User: The target is a STAS domain-containing protein: MSISSDLNNNALVIHIEEEFNFHCQAEFRQAYEEKIQSDTSGITIDFLRTRYIDSASLGMMLILREYVGKHCQAQENRIELVNCTRDVIEILRVTNFEKLFLLK

The starting nanobody, numbered sequentially along its chain, is: QVKLEESGGGSVQAGGSLRLSCAASGHISNNNVMGWFRQVPGKEREGVARILIAINFTWYADSVRDRFTISQDNAKNTVYLQMNSLKLEDTAIYYCTLIVLGRKGGRSSYNVWGQGTQVTVSS

Predicted starting complex, target first:
């Protein structure tokens, strides 16, 4: 599966595929590490196609949060999660990820 | 069906330490979150600490960061909350929680709660 990303106007958007799980680890890391620049000011994770996430993918999101805090202008507590399904939102809510990310 | 057994609560003077334990009975998978909430009578429960079992990732409320440490022993299906530098405002009933994350094509996520253990901090 392909995780893709676009950097436009200092805003990075990462597009997740149908399943966001441990098998996505290298693709997810590459999608942001190759494109984040010191002046990157916004980070968004797009779950439009995503039907399932697991605890490993939550861990990958936390690693991104730490990376953002160390490497760019974007604030690690202002990473946006967009287009989440009800099932994805429920997982994020029961794990308190709504306190670590901005659910839009 | 998983049950949670808490232990280690009690009374301690301010500045002291306590260690809470929570053992899960039954089989738990790596796709679980365990943690601690606390409740002062008349107030809503507040999250204290959580651990994502599969990746050993921890989260803490700001009010306890740097004083409390959550850890796990997967061989025993047990999590611990080490509480140091206790303050009067840490007095509460502490509840162990287990969050079972939903599966692809399966049931929704749900919570399991322990019975609670009293922690009392005195001056």
């Amino acid at each position: 599966m392909s995780i893709s990303s676009d950097l436009n106007n200092n805003a990075l958007v990462i597009h997740i595929e149908e399943e966001f799980n441990f098998h996505c680890q290298a693709e997810f890391r590459q999608a942001y590490e190759e494109k984040i620049q010191s002046d990157t000011s916004g980070i968004t994770i797009d779950f439009l196609r995503t039907r399932y996430i697991d605890s490993a993918s939550l861990g990958m999101m936390l690693i991104l949060r730490e990376y953002v805090g160390k490497h760019c202008q974007a604030q690690e507590n202002r990473i946006e999660l967009v287009n989440c399904t009800r099932d994805v939102i429920e997982i994020l809510r029961v794990t308190n990820f709504e306190k670590l990310f901005l659910l839009k | 069906q998983v049950k949670l057994e808490e232990s280690g609560g009690g009374s301690v003077q301010a500045g002291g330490s306590l260690r809470l334990s929570c053992a899960a009975s039954g089989h738990i998978s790596n796709n679980n979150v365990m943690g601690w909430f606390r409740q002062v009578p008349g107030k809503e429960r507040e999250g204290v600490a959580r651990i994502l079992i599969a990746i050993n990732f921890t989260w803490y409320a700001d009010s306890v960061r740097d004083r409390f440490t959550i850890s796990q022993d997967n061989a025993k299906n047990t999590v611990y909350l080490q509480m140091n530098s206790l303050k009067l405002e840490d007095t509460a009933i502490y509840y162990c929680t287990l969050i079972v994350l939903g599966r692809k094509g399966g049931r929704s996520s749900y919570n399991v709660w322990g019975q609670g253990t009293q922690v009392t901090v005195s001056s």

Advisor: Every structure and binding outcome here comes from computation rather than experiment.

User: The first variant is A54→N/F57→M in the binder's CDR2. The starting design has no reliable pose, so its contacts are unknown. Is this a weaker or stronger partner for the target?

Advisor: Weaker, the prediction suggests. The variant cannot be placed reliably either, so contacts offer no explanation.

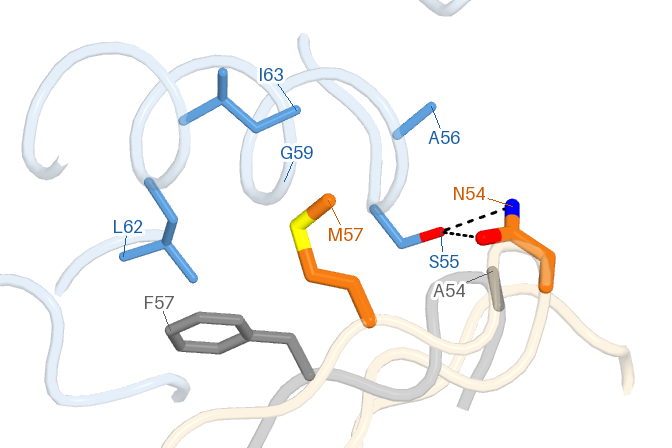
A54→N/F57→M, with old side chains in gray, new ones in orange, and target residues including S55, G59 and L62 in blue. The close-ups each come from a single predicted structure, whose polar contacts are dashed; the text counts only contacts that most of the models share.

User: Does K104→R, in CDR3, weaken or strengthen binding?

Advisor: Neither; predicted binding is about steady. The swap keeps the positive charge, the pose stays uncertain, and the starting design remains the current lead.

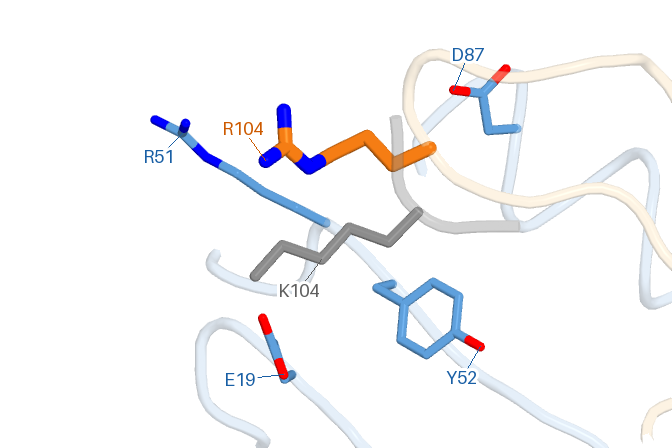
K104→R with target E19, R51, Y52 and D87.

User: Would N30→E/I55→D, in CDR1 and CDR2, be worth keeping?

Advisor: No, predicted binding declines. Both swaps add negative charge, but they come together and yield no dependable pose, so neither can be singled out.

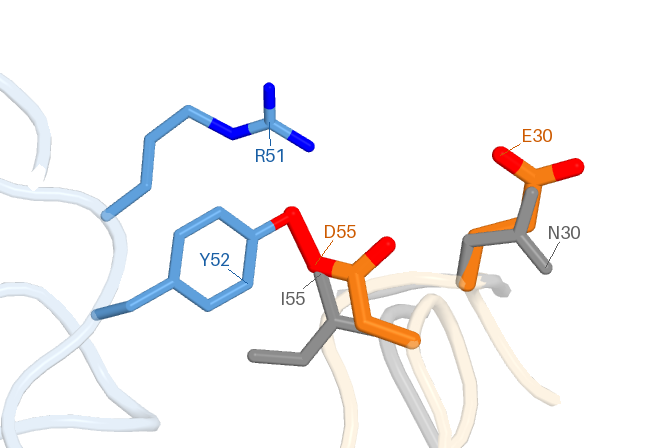
N30→E/I55→D with target R51 and Y52, the old binder overlaid on the new pose.

User: Is N31→L/G102→S, in CDR1 and CDR3, a weaker or stronger partner?

Advisor: Weaker, as modelled. An amide becomes hydrophobic and a flexible glycine gains a side chain, but the cause is unresolved.

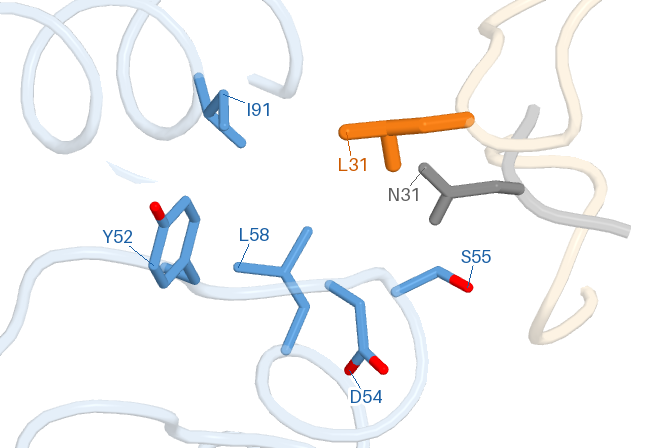
N31→L with target Y52, D54, S55, L58 and I91.

User: Does N30→G alone weaken or strengthen binding?

Advisor: It weakens predicted binding. Glycine may loosen CDR1, though there is no trustworthy pose to check that against.

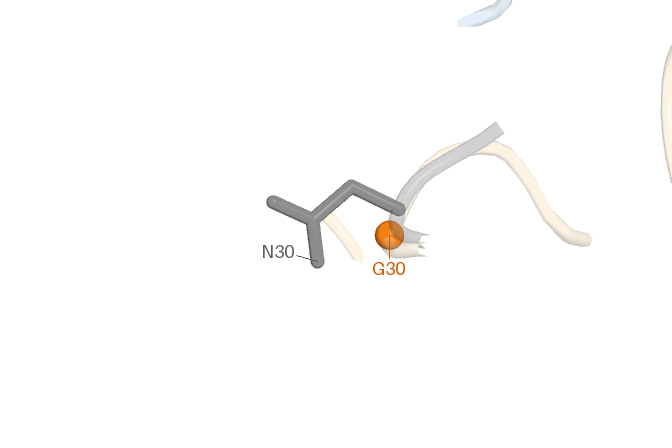
N30→G, with no target residue near enough to draw.

User: Would the neighboring swap, N31→G, be worth adopting?

Advisor: No, computed binding falls here too. The amide side chain is gone, and whether it touches the target in the current lead is unknown.

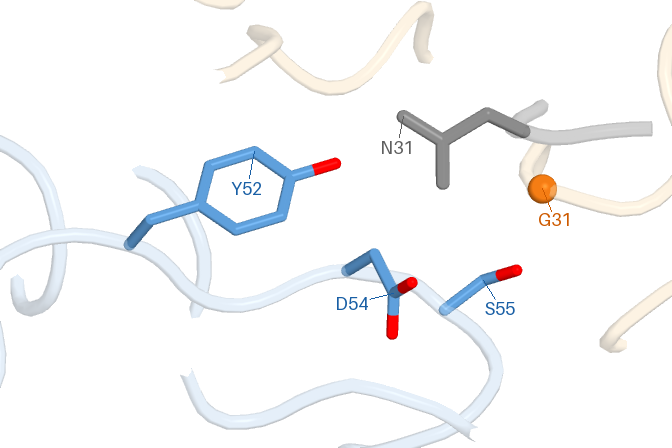
N31→G with target Y52, D54 and S55.

User: Is the N31→K variant a weaker or stronger partner?

Advisor: Weaker, by prediction. A long, positive side chain leaves the binder's placement unsettled, with no contacts to interpret.

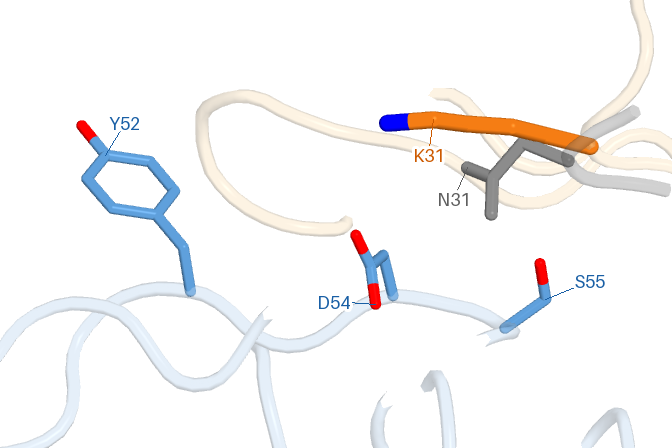
N31→K with target Y52, D54 and S55.

User: Does N31→H/L101→H, with histidines in CDR1 and CDR3, weaken or strengthen binding?

Advisor: It weakens binding in the model. The pose is still unclear, and either swap could be responsible.

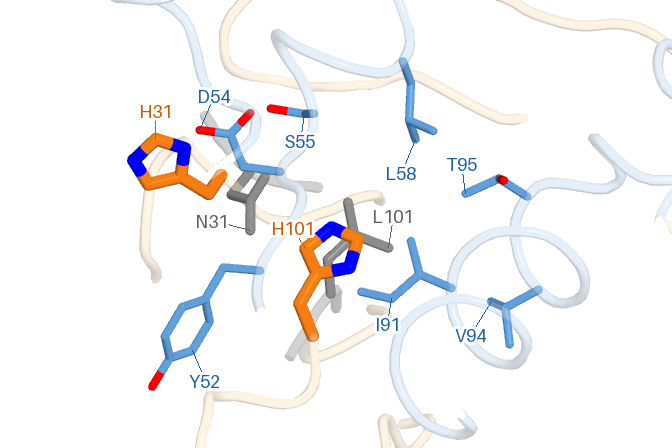
N31→H/L101→H with target D54, S55, V94 and T95.

User: Still on the starting design, would I99→T in CDR3 be worth keeping?

Advisor: Yes, predicted binding improves greatly, and this becomes the current lead. The binder now takes a credible pose, although its T99 makes no consistent contact with the target. The benefit may be indirect, with a smaller, more polar residue at the base of CDR3 letting the loop settle.

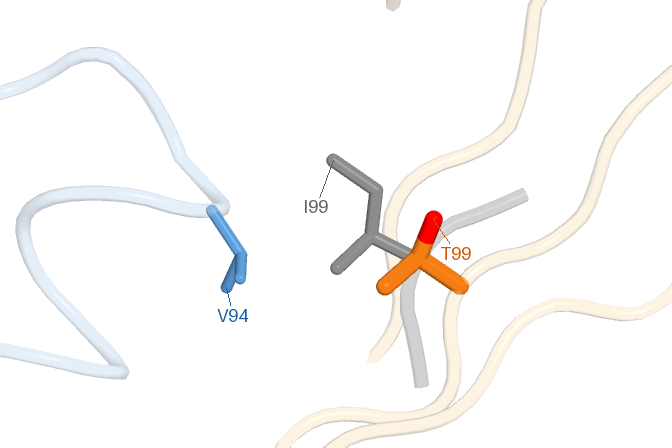
I99→T with target V94.

User: In that pose, the binder's I55 rests against target G59. Is I55→Y a weaker or stronger partner?

Advisor: Apparently neither, going by the prediction, so isoleucine stays. The tyrosine lies against target S55 and A56, and binder N30 and R50 gain hydrogen bonds to target S55 and N96, respectively. However, binder F57 leaves target F97 and L100, and binder W59 leaves target N96. The gains and losses may cancel.

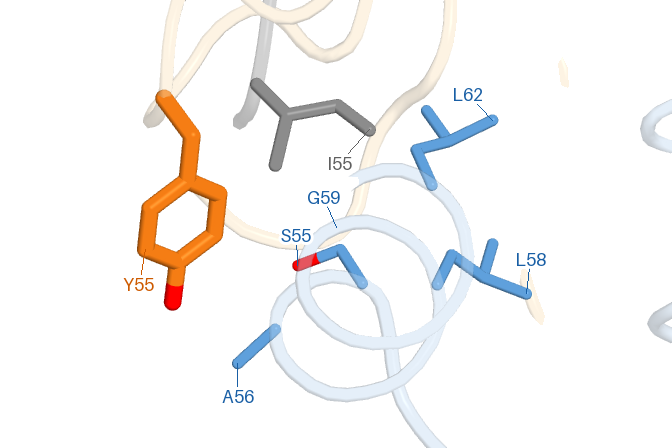
I55→Y with target S55, A56 and G59.

User: The binder's K104 touches target Y52 and forms a salt bridge with E19. Does changing it along with I55, as I55→N/K104→V, weaken or strengthen binding?

Advisor: It weakens modelled binding. The asparagine finds no lasting contact, and the valine meets target R51 and D87, giving up the salt bridge. Binder F57 shifts from target F97 and L100 to I63, and binder L101 comes off target T95. These losses probably matter, but the two swaps' effects cannot be separated.

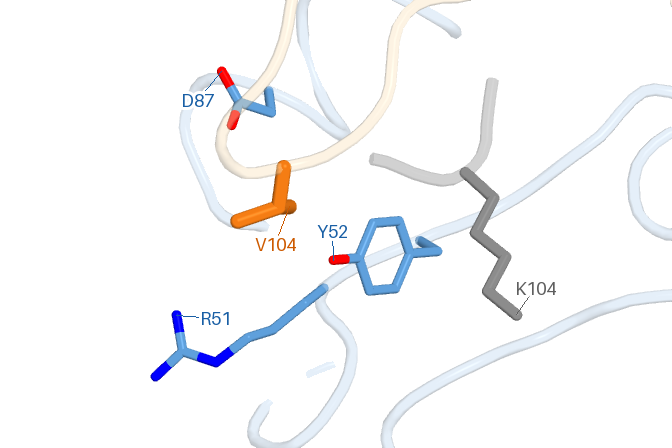
K104→V with target R51, Y52 and D87, the old binder overlaid on the new pose.

User: Would I55→V, shortening the side chain that touches target G59, be worth keeping?

Advisor: No, predicted binding declines and the pose becomes uncertain. Valine is only one carbon smaller, which suggests that reach matters at this position.

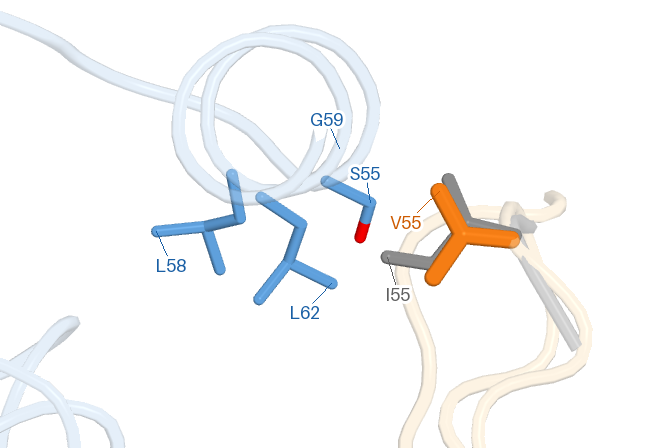
I55→V overlaid on the earlier pose, with target S55, L58, G59 and L62.

User: In CDR3, G102 only grazes target Y52 and I91. Is G102→Y a weaker or stronger partner?

Advisor: Far weaker, according to the prediction, and no reliable pose remains. There may be too little room for a large aromatic ring between the loop and the target.

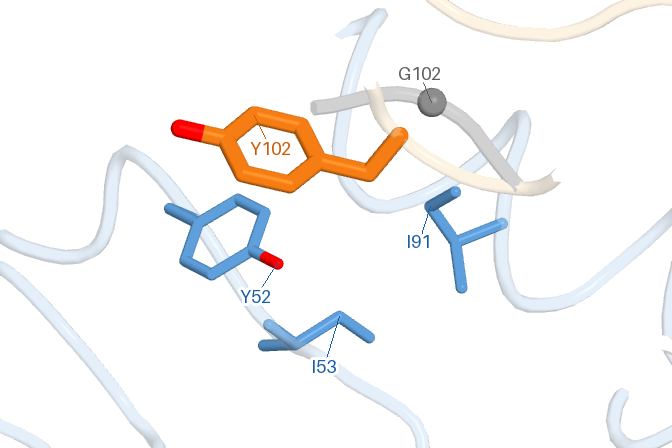
G102→Y overlaid on the earlier pose, with target Y52, I53 and I91.

User: Does G102→P, at that same lightly touching position, weaken or strengthen binding?

Advisor: It strengthens predicted binding and joins I99→T in the current lead. The proline nestles against target E90 and I91. Binder T99 now reaches target V94, and binder L52 meets target T95, though binder R50 and S109 lose their contacts with V94. Proline's compact ring probably fits where tyrosine cannot, and may stiffen the loop in a useful shape.

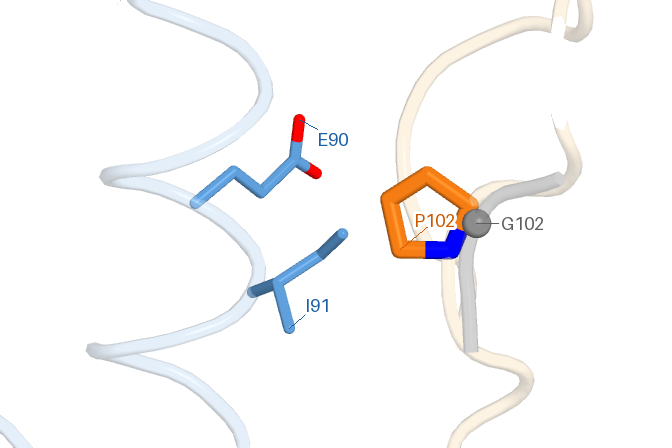
G102→P with target E90 and I91.

User: The binder's I55 now touches target L58 and G59. Would I55→L be worth adopting?

Advisor: No, computed binding drops. Leucine touches the same residues, so the contacts do not explain it. Its different branching may fit less well.

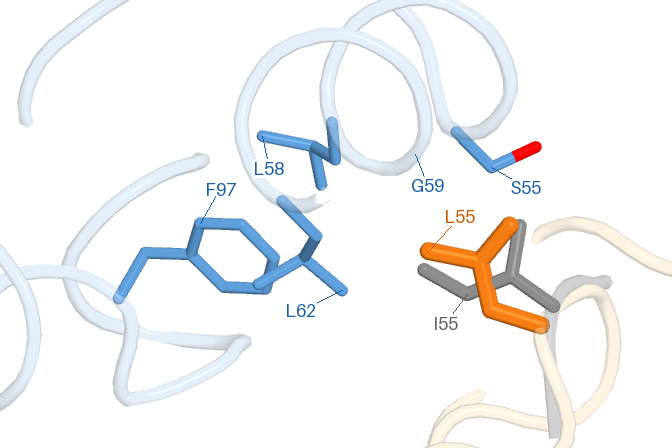
I55→L with target L58, G59 and L62.

User: G105 in CDR3 has no persistent target contact. Is G105→I a weaker or stronger partner?

Advisor: Weaker, the model indicates. The isoleucine reaches target E19 and R51, and new hydrogen bonds appear elsewhere, but binder I55, L101 and P102 lose their respective contacts with target L58, V94 and E90. The added bulk may shift the binder at the expense of existing packing.

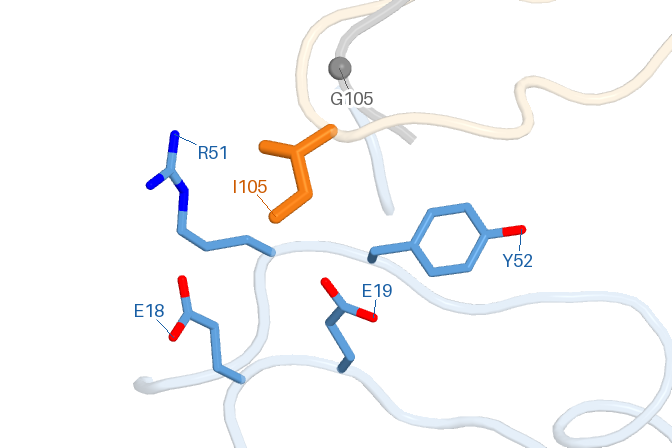
G105→I with target E18, E19, R51 and Y52.

User: Also in CDR3, T99 sits against target V94, while R103 just brushes target Y52. Does T99→S/R103→P weaken or strengthen binding?

Advisor: It is predicted to weaken it. Serine hardly reaches V94, and proline stays at the fringe of Y52. Losing threonine's methyl group could cost packing, or proline could strain the loop; this variant cannot tell those apart.

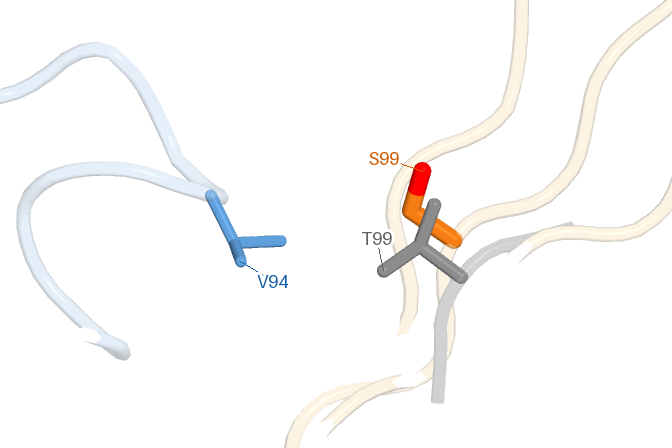
T99→S with target V94.

User: Back in CDR1, N31 hydrogen-bonds to target S55. Would N31→E be worth keeping?

Advisor: Yes, predicted binding improves, and the swap enters the current lead. Glutamate hydrogen-bonds to both the side chain and backbone of target S55. Binder R50 regains its bond to the backbone of target V94, while binder I55 slips off target G59. The added hydrogen bonding seems to outweigh repulsion from the target's nearby D54.

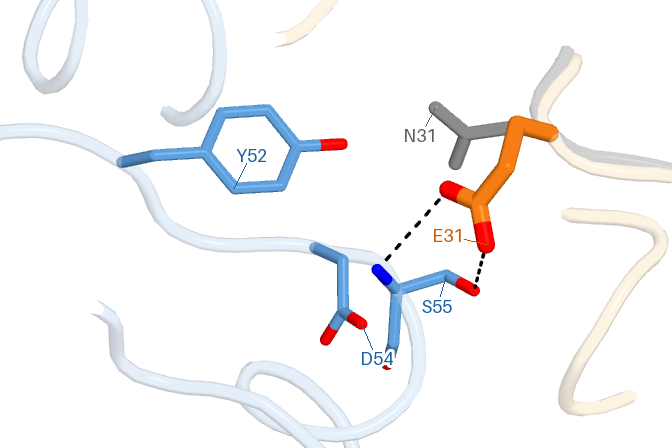
N31→E with target Y52, D54 and S55.

User: In CDR3, G105 still lacks a steady contact, and S109 hydrogen-bonds to target E90 through its backbone and side chain. Is G105→I/S109→I a weaker or stronger partner?

Advisor: Stronger, by prediction, so both swaps are kept. Binder I105 lies across target E18, E19, R51 and Y52, while binder I109 trades the hydrogen bonds for packing against target E90, I91 and V94. The backbone of binder P102 gains a hydrogen bond to target Y52, and binder K104 loses its salt bridge.

Broader nonpolar contact plausibly repays the lost polar bonds. Still, G105→I alone lowers predicted binding in an earlier lead lacking E31, and S109→I is never tried alone, so neither swap can take the credit.

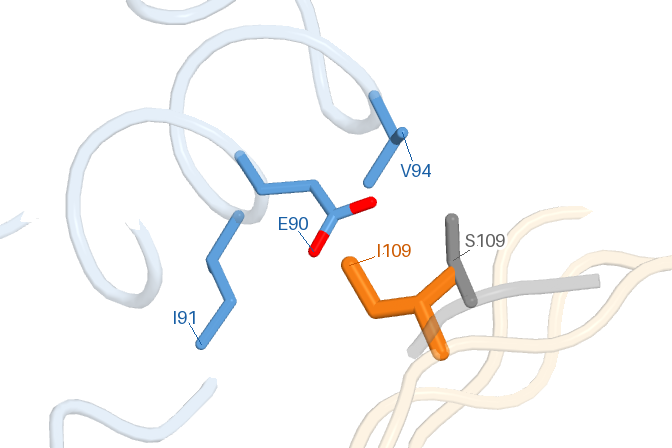
S109→I with target E90, I91 and V94.

User: Which design comes out best overall?

Advisor: The one carrying N31→E/I99→T/G102→P/G105→I/S109→I, which has a confidently modelled interface and far better predicted binding than the start: QVKLEESGGGSVQAGGSLRLSCAASGHISNENVMGWFRQVPGKEREGVARILIAINFTWYADSVRDRFTISQDNAKNTVYLQMNSLKLEDTAIYYCTLTVLPRKIGRSIYNVWGQGTQVTVSS

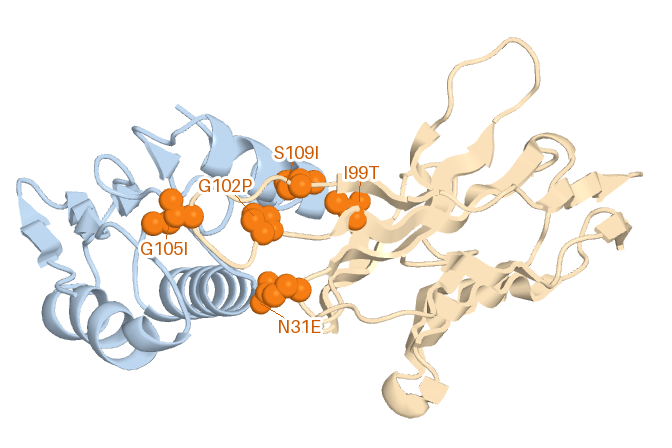
The whole final complex, with the target in pale blue, the binder in pale orange, and side chains that differ from the start as orange spheres.

User: What does this target want from a binder?

Advisor: The predictions favor compact, largely nonpolar side chains against the target helix bearing E90, I91, V94 and T95. The binder supplies T99, L101, P102 and I109 from CDR3, supported by V33 and L52. Threonine at 99 and proline at 102 each help as single swaps. Isoleucine at 105, covering the target loops around E19 and Y52, is favored only in the design that also has I109 and E31.

Around that center, the binder's aromatic F57 covers target L62, F97 and L100, and its W59 lies against target N96 and K99. Hydrogen bonds run from binder E31 to target S55, from binder R50 to the backbone of target V94, and from the binder's P102 backbone to target Y52. Binder position 55 suits isoleucine, with tyrosine about equal.

The predictions argue against tyrosine at binder position 102, valine or leucine at 55, and, at least in the starting design, glycine at 30 or 31 and lysine at 31. They also suggest caution with any swap that gains a local contact while pulling established packing away from the target's helices.